# Mutating a nanobody against a Streptomyces pentapeptide repeat-containing protein

Target sequence: MSTSPAPARRPHWPHCRRGADPTTDPVGCCGIHVPGYTTCLAHLDDRGRNTYLASLTPGADIDHRGTPFTQNLLQSLLRSLRDPTTGKPHLGKAWFSRATFTGPAHFDGARFAGGALFHEATFTHDARFDSVTFSDHAEFGGGDLHGRRHVQRGDVREGRRVPRGEVRQ

Starting nanobody, numbered sequentially along the chain: QVQLQESGGGLVQAGGSLRLSCAVSGITFSRAIMYWYRQAPGKQRELVAIIYIAGMTEYADSAKGRFTISRDNTKNTVYLQMDNLKPEDTAVYYCNAERRKVHYWGQGTQVTVSS

Predicted structure:
């Protein structure tokens, strides 16, 4: 049996391609298309982004694989998923695989009612998961959940820092 | 040592079905992310499907609606059910396990779909 590097990092989903250049970056932005659009959430124009965000309700499943999140974009997404009775974000299944978070990523108090995938997500600044509830499994990094923890339901302690490029190994 | 053993490949006519299996030993299977890849002659290896430890799945566009990845942690086995097979599905299919950022590959099993 052999071990080898993972295959090329081209996304296997329809992706935004913003900034693609045949010579320097043939893939471009890896963010998955928002349904009904040919760009990811980060690269929608304001009208499209506001339309998508307004369509969300607490408990919705979301899929933003490969999407580059600024702090403000993440905050806007989580606000659109706010449960008015608790004031906190409420998500169903959440796909954030290979998403990049280019500013502080604050998920404090969020409830993930379904599986939460952060596999191969990149956090360039602090990621905070204080008082987060995972009602199903949460997966971070390529191998962290395989050897270190399996979270079905519980809190992620305040102030836990995530090194650049990886959420807990 | 880690071993991945694929089985279930073969020759099948278009429109037919096959179920691939991959038995895994030498790692904690229930904590591994499992993948199926395929490689047709003259082409680069491509992802077919992923199943995470939580049971969430992802599929390449070419596989959606026709292929189903599943796992049985009591048997340390991942499966790929392939329905409505087409000649373009002809390839060597590889099982891959990811544990702690290390990827382990099986030797592959040939699937040939005749027209």
């Amino acid at each position: 049996m052999s071990t080898s590097p993972a295959p090329a990092r081209r996304p296997h989903w329809p992706h935004c391609r913003r900034g693609a250049d045949p010579t320097t970056d043939p893939v471009g932005c890896c963010g998955i298309h928002v349904p009904g659009y040919t760009t990811c959430l980060a690269h929608l124009d304001d009208r499209g982004r506001n339309t998508y965000l307004a369509s969300l309700t607490p408990g919705a499943d979301i899929d933003h694989r490969g999407t580059p999140f600024t702090q403000n974009l993440l905050q806007s997404l989580l606000r659109s998923l706010r449960d008015p009775t608790t004031g906190k974000p409420h998500l169903g299944k959440a796909w954030f695989s290979r998403a990049t978070f280019t500013g502080p990523a604050h998920f404090d108090g969020a409830r993930f009612a379904g599986g939460a995938l952060f596999h191969e997500a990149t956090f360039t600044h602090d990621a905070r998961f204080d008082s987060v509830t995972f009602s199903d499994h949460a997966e971070f990094g390529g191998g962290d959940l395989h050897g270190r923890r399996h979270v079905q339901r519980g809190d992620v302690r305040e102030g836990r820092r995530v090194p650049r490029g990886e959420v807990r190994q | 040592q880690v071993q991945l053993q694929e089985s279930g490949g073969g020759l099948v006519q278009a429109g037919g079905s096959l179920r691939l299996s991959c038995a895994v030993s030498g790692i904690t299977f229930s904590r591994a992310i499992m993948y199926w890849y395929r490689q047709a002659p003259g082409k680069q290896r491509e992802l077919v499907a992923i199943i995470y430890i939580a049971g969430m799945t992802e599929y390449a566009d070419s596989a959606k609606g026709r292929f189903t990845i599943s796992r049985d942690n009591t048997k340390n086995t991942v499966y790929l059910q392939m329905d409505n097979l087409k000649p373009e599905d002809t390839a060597v299919y590889y099982c891959n396990a990811e544990r702690r950022k290390v990827h382990y590959w099986g030797q592959g099993t040939q699937v040939t779909v005749s027209s």

All structures and binding effects here are computed estimates that only experiments could confirm.

## Round 1: p.Glu58Tyr

Is p.Glu58Tyr predicted to strengthen or weaken the complex with the target?

Result: It weakens the modelled complex greatly. The binder's Glu58, in CDR2, forms a salt bridge with target Arg65, hydrogen-bonds to target His12 and lies against target Trp95. With tyrosine, no reliable pose emerges, probably because a bulky, neutral ring cannot replace the charge pair.

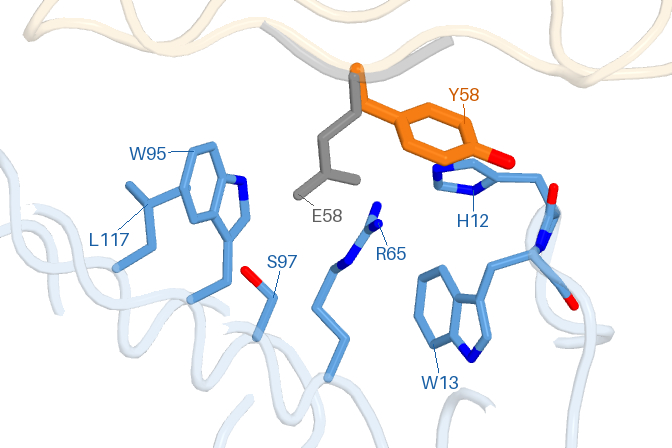
p.Glu58Tyr on the earlier pose near target His12, Arg65 and Trp95, with the old side chain gray, the new orange and target residues blue. Throughout, dashed lines are the polar contacts of just the one model drawn; the text counts only contacts that most of the models share.

## Round 2: p.Ala54Arg + p.Arg100Gly

True or false: relative to the running best, p.Ala54Arg + p.Arg100Gly is expected to favor binding.

Result: True, and both mutations carry forward. In CDR2, Arg54 rests on target His137 as alanine does. In CDR3, Arg100 only grazes target Gly142 and Gly143, and glycine makes no lasting contact. The binder's Met56 trades target Trp95 for Ala138 and Glu139, while its Ile53 and Glu58 lose some packing. Neither mutation can be credited alone.

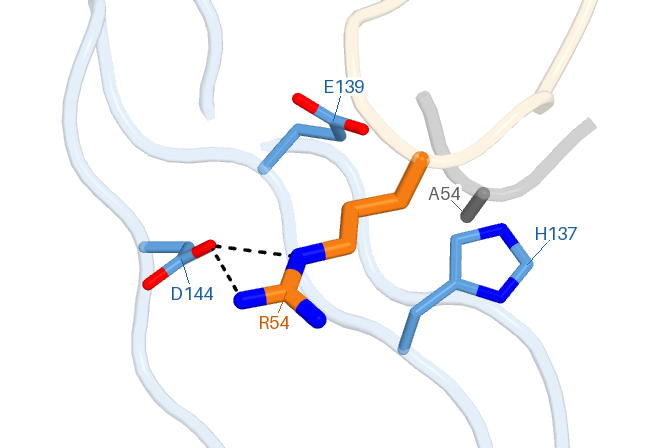
p.Ala54Arg beside target His137, Glu139 and Asp144.

## Round 3: p.Met56Gly

Does p.Met56Gly give better predicted affinity than the running best has?

Result: No, far poorer predicted affinity. Met56 in CDR2 spreads across target Gly115 to Leu117 and His137 to Glu139. Glycine leaves no side chain to cover this patch, which likely explains why the variant finds no dependable pose.

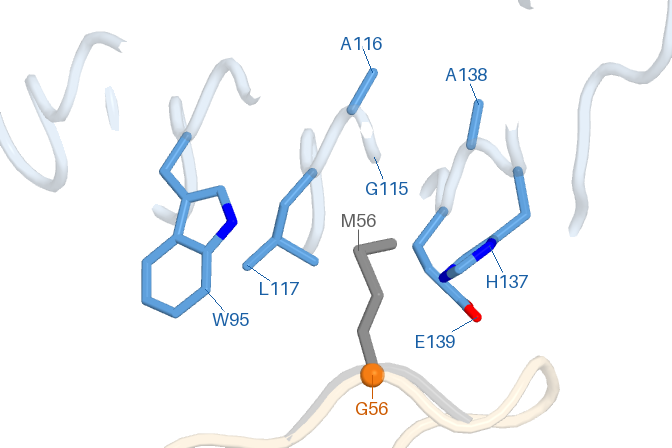
p.Met56Gly on the earlier pose, near target Gly115, Leu117 and His137.

## Round 4: p.Glu58Asn

Does p.Glu58Asn improve modelled recognition of the target?

Result: No, modelled recognition worsens sharply, and the binder's placement becomes uncertain. Asparagine can hydrogen-bond, as Glu58 does with target His12, but cannot form the salt bridge to target Arg65. Polarity alone seems insufficient here.

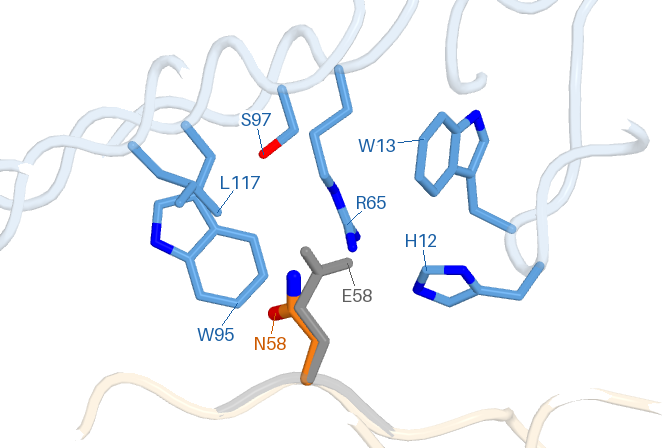
p.Glu58Asn on the earlier pose, near target His12, Arg65 and Trp95.

## Round 5: p.Ile33Glu + p.His103Ser

Should p.Ile33Glu + p.His103Ser strengthen or weaken the computed complex?

Result: The pair weakens the computed complex severely, leaving no trustworthy pose. Ile33 in CDR1 leans on target His119, and His103 in CDR3 on target Ala6. Putting a charge into a packing contact could be costly, as could shrinking the histidine, but the two effects cannot be separated.

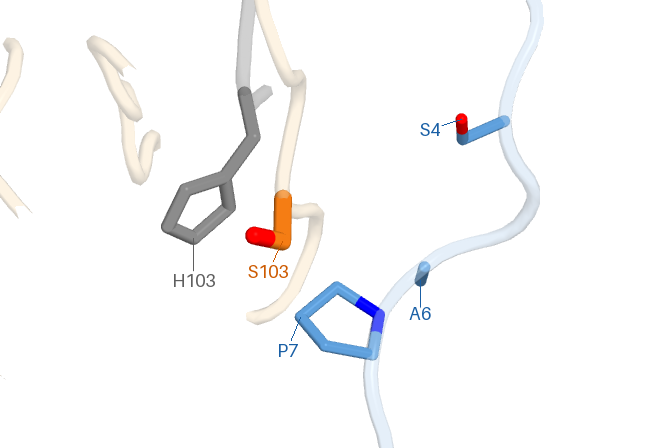
p.His103Ser near target Ser4, Ala6 and Pro7.

## Round 6: p.Glu58Asp

True or false: relative to the running best, p.Glu58Asp is predicted to favor binding.

Result: True, and Asp58 joins the running best. It keeps the salt bridge to target Arg65, the hydrogen bond to His12 and the contact with Trp95, while its packing moves from target Leu117 to His12. The shorter side chain may hold the same charge in place with less flexibility to give up.

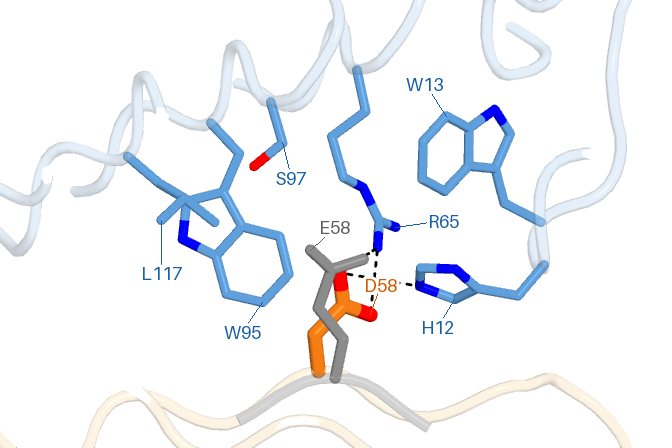
p.Glu58Asp among target His12, Arg65, Trp95 and Leu117.

## Round 7: p.Arg54Trp + p.Asp58Pro

Does p.Arg54Trp + p.Asp58Pro give better computed affinity than the running best has?

Result: No, much poorer computed affinity, with no settled pose. In the running best, Arg54 makes backbone hydrogen bonds to target His137 and Glu139 and a salt bridge to target Asp144, while Asp58 pairs with target Arg65. Both charges disappear. Earlier rounds suggest that losing the acid could be enough, so tryptophan's own effect is unknown.

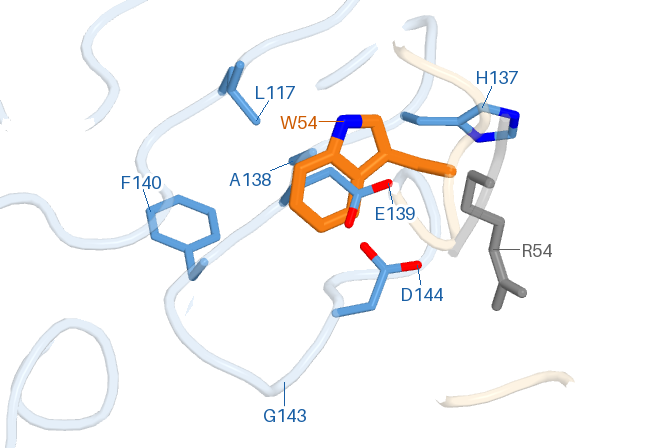
p.Arg54Trp on the earlier pose, near target His137, Glu139 and Asp144.

## Round 8: p.Tyr35Lys

Does p.Tyr35Lys confer improved recognition of the target in the prediction?

Result: Yes, predicted recognition improves, and Lys35 is kept. Tyr35 in CDR1 hydrogen-bonds to target His119, which lysine only brushes. However, the binder's Tyr52 gains a hydrogen bond to that histidine and its Glu98 now packs against it, although Ile53 and Met56 lose contacts with target Glu139. Removing the ring may let neighbors engage the histidine better.

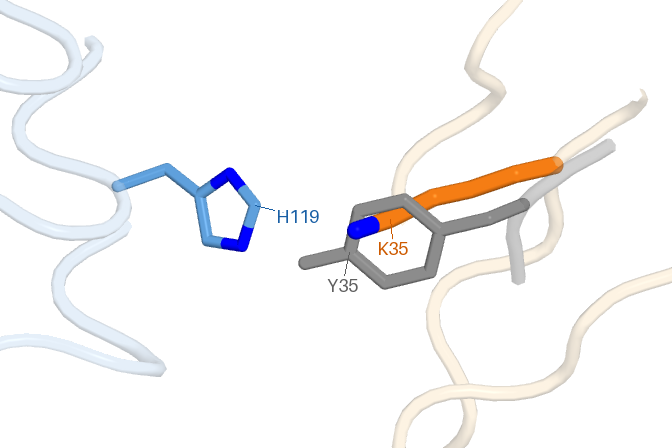
p.Tyr35Lys beside target His119.

## Round 9: p.Lys35Arg

Is p.Lys35Arg expected to strengthen or weaken the complex?

Result: It weakens the predicted complex greatly. Arginine, like lysine, hardly reaches target His119, but the binder's Tyr52 loses its hydrogen bond there and Glu98 its packing. Binder Lys101 also loses a hydrogen bond to the backbone of target Gly143, while Met56 gains contact with target Ala116. The charge is unchanged, so the broader guanidinium group may be unsettling its neighbors.

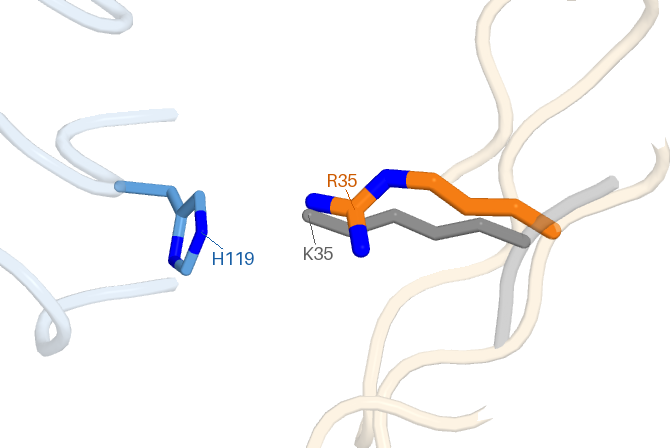
p.Lys35Arg beside target His119.

## Round 10: p.Arg54Ser

True or false: relative to the running best, p.Arg54Ser would favor binding in the model.

Result: False; predicted binding is about the same, and Arg54 stays. By this stage the arginine only rests against target His137, and serine does likewise. Neither length nor positive charge appears essential here.

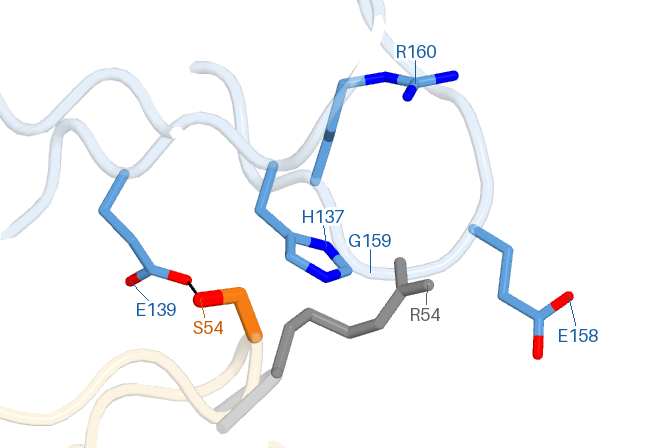
p.Arg54Ser near target His137, Glu139 and Arg160.

## Round 11: p.Met56Phe

Does p.Met56Phe give better modelled affinity than the running best has?

Result: No, far poorer modelled affinity. Phenylalanine touches the same target residues as methionine, Gly115, Leu117 and His137, so the contacts do not explain the drop. A flexible chain may fit this surface better than a rigid ring.

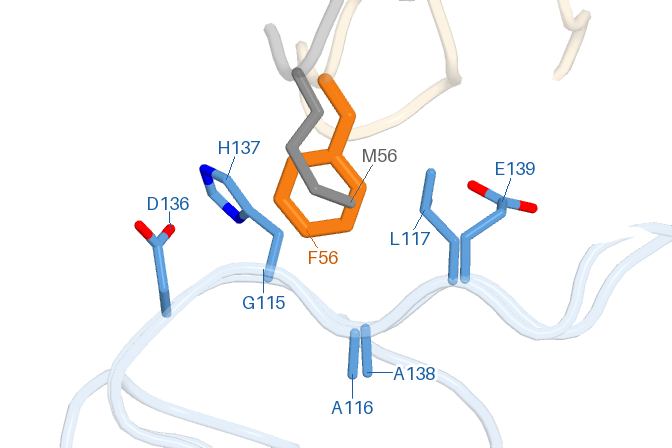
p.Met56Phe against target Gly115, Leu117 and His137.

## Round 12: p.Tyr52Val

Does p.Tyr52Val improve predicted recognition of the target?

Result: No, predicted recognition worsens greatly. Tyr52 in CDR2 lies against target Leu117, His119 and Glu139 and hydrogen-bonds to His119. The variant adopts a different pose, with valine on target Asp136 and His137. Valine has neither the reach nor the hydroxyl that seem to anchor the earlier arrangement.

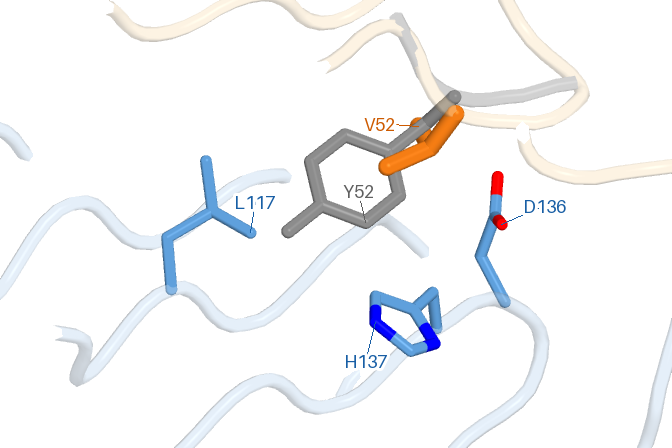
p.Tyr52Val near target Leu117, Asp136 and His137, with the old binder laid onto the new pose.

## Round 13: p.Ile50Trp + p.Arg54Asn

Is p.Ile50Trp + p.Arg54Asn predicted to strengthen or weaken the complex?

Result: The pair weakens the modelled complex drastically, and no convincing pose remains. Ile50 in CDR2 skims target His12, and Arg54 contacts target His137. Since position 54 accepts serine, crowding by tryptophan is a plausible cause, but neither mutation is tested alone.

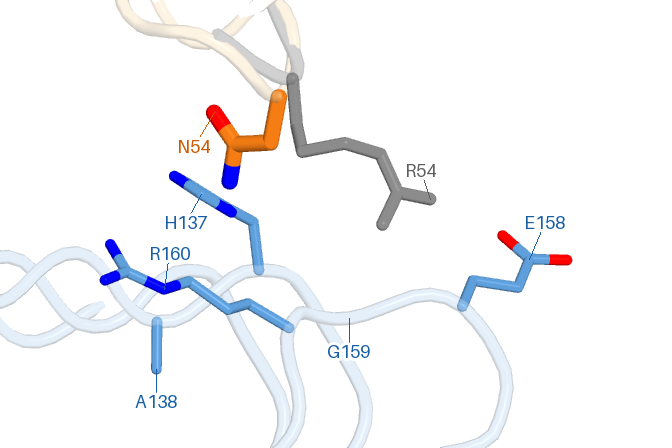
p.Arg54Asn on the earlier pose, near target His137, Ala138 and Arg160.

## Round 14: p.Asp58Thr

True or false: relative to the running best, p.Asp58Thr is expected to favor binding.

Result: False; it is predicted to disfavor binding strongly, and the binder cannot be placed reliably. Threonine's hydroxyl might serve target His12, but it offers target Arg65 no counter-charge. Every neutral residue tried at binder position 58 comes with a large loss, which points to the salt bridge.

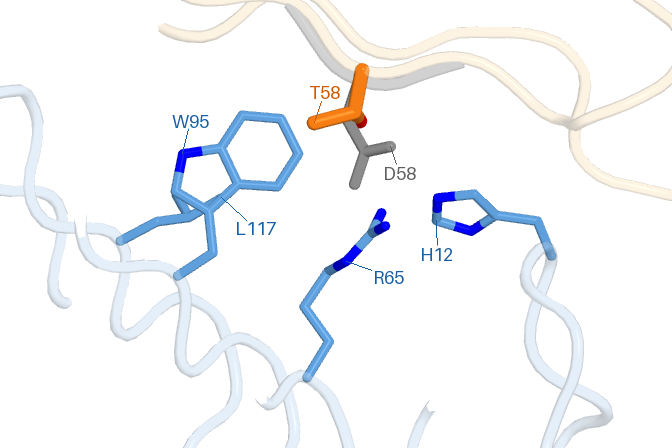
p.Asp58Thr on the earlier pose, near target His12, Arg65 and Trp95.

## Round 15: p.Tyr52His

Does p.Tyr52His give better predicted affinity than the running best has?

Result: No, much poorer predicted affinity, without a well-defined pose. Histidine is aromatic and can hydrogen-bond, but it is shorter and more polar than tyrosine. It probably cannot both cover target Leu117 and reach target His119.

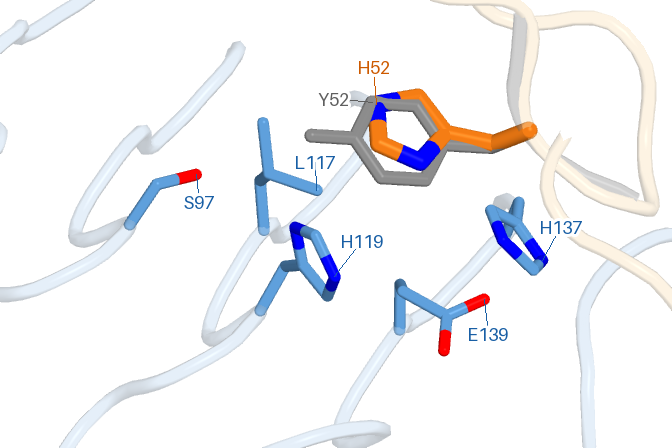
p.Tyr52His on the earlier pose, near target Leu117, His119 and Glu139.

## Round 16: p.Ala32Ser + p.Ile53Val

Does p.Ala32Ser + p.Ile53Val improve computed recognition of the target?

Result: No; computed recognition is essentially unaffected, and neither mutation is kept. Position 32 in CDR1 makes no consistent contact as alanine or serine. In CDR2, Ile53 sits against target His137, whereas valine only grazes target Glu139. Both positions seem to tolerate these modest changes.

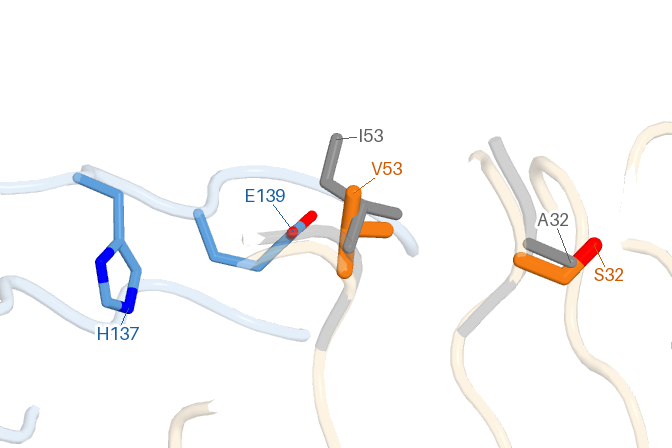
p.Ala32Ser + p.Ile53Val, with target His137 and Glu139.

## Round 17: p.Arg54Leu

Should p.Arg54Leu strengthen or weaken the modelled complex?

Result: It weakens the modelled complex greatly. Leucine still meets target His137, but the binder's Lys101 loses its hydrogen bond to the backbone of target Gly143. The contacts do not show why. Given that serine is tolerated, a bulky hydrophobic group may be ill-suited to this polar neighborhood.

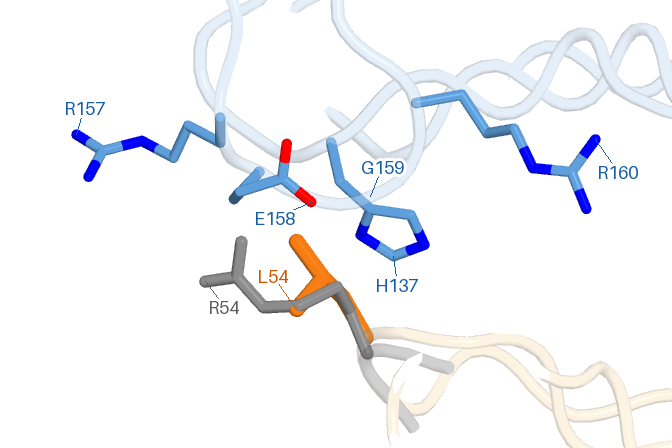
p.Arg54Leu near target His137, Glu158 and Arg160.

## Round 18: p.Ile50Val

True or false: relative to the running best, p.Ile50Val is predicted to favor binding.

Result: False; it is predicted to disfavor binding strongly, and Ile50 stays. Isoleucine touches target His12 only lightly; valine has no sustained contact, and the pose shifts. So slight a contact hardly accounts for the loss, and isoleucine may also support the surrounding binder residues.

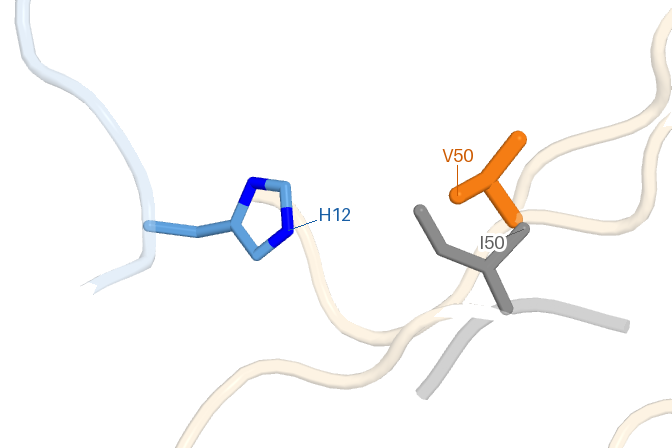
p.Ile50Val near target His12.

## What the target wants from a binder

The best design is the one from round 8, carrying p.Tyr35Lys + p.Ala54Arg + p.Glu58Asp + p.Arg100Gly. Its predicted binding is far better than the starting nanobody's, and its modelled interface is moderately confident.

Final sequence: QVQLQESGGGLVQAGGSLRLSCAVSGITFSRAIMKWYRQAPGKQRELVAIIYIRGMTDYADSAKGRFTISRDNTKNTVYLQMDNLKPEDTAVYYCNAERGKVHYWGQGTQVTVSS

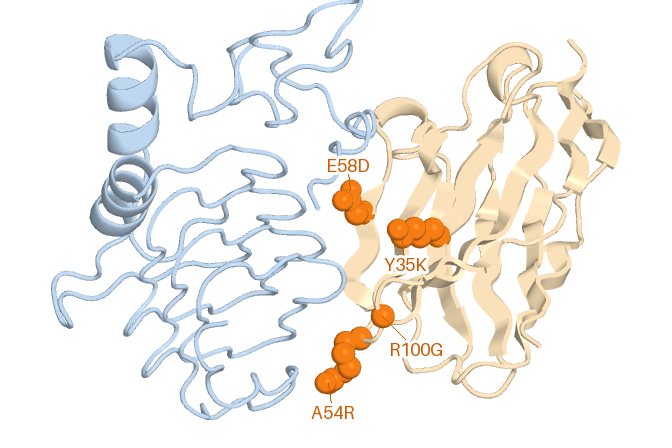
The final complex, with the target pale blue, the binder pale orange and the side chains that differ from the start as orange spheres.

The predictions favor a binder that grips the target's loops mainly through CDR2. They call for an acid at binder position 58, preferably aspartate, facing target Arg65 and His12. Flexible methionine at 56 covers target Gly115, Leu117 and His137, and tyrosine at 52 spans target Leu117, His119 and Glu139. Isoleucine is preferred at 50.

Target His119 is also held by the binder's Ile33 and Glu98, an arrangement that fares best with lysine at 35. In CDR3, Lys101 engages target Gly143 and Asp144. Binder position 54 accepts arginine or serine.

The predictions argue against neutral residues at 58, glycine or phenylalanine at 56, valine or histidine at 52, leucine at 54, arginine at 35 and valine at 50. Even a conservative substitution can be costly on this surface.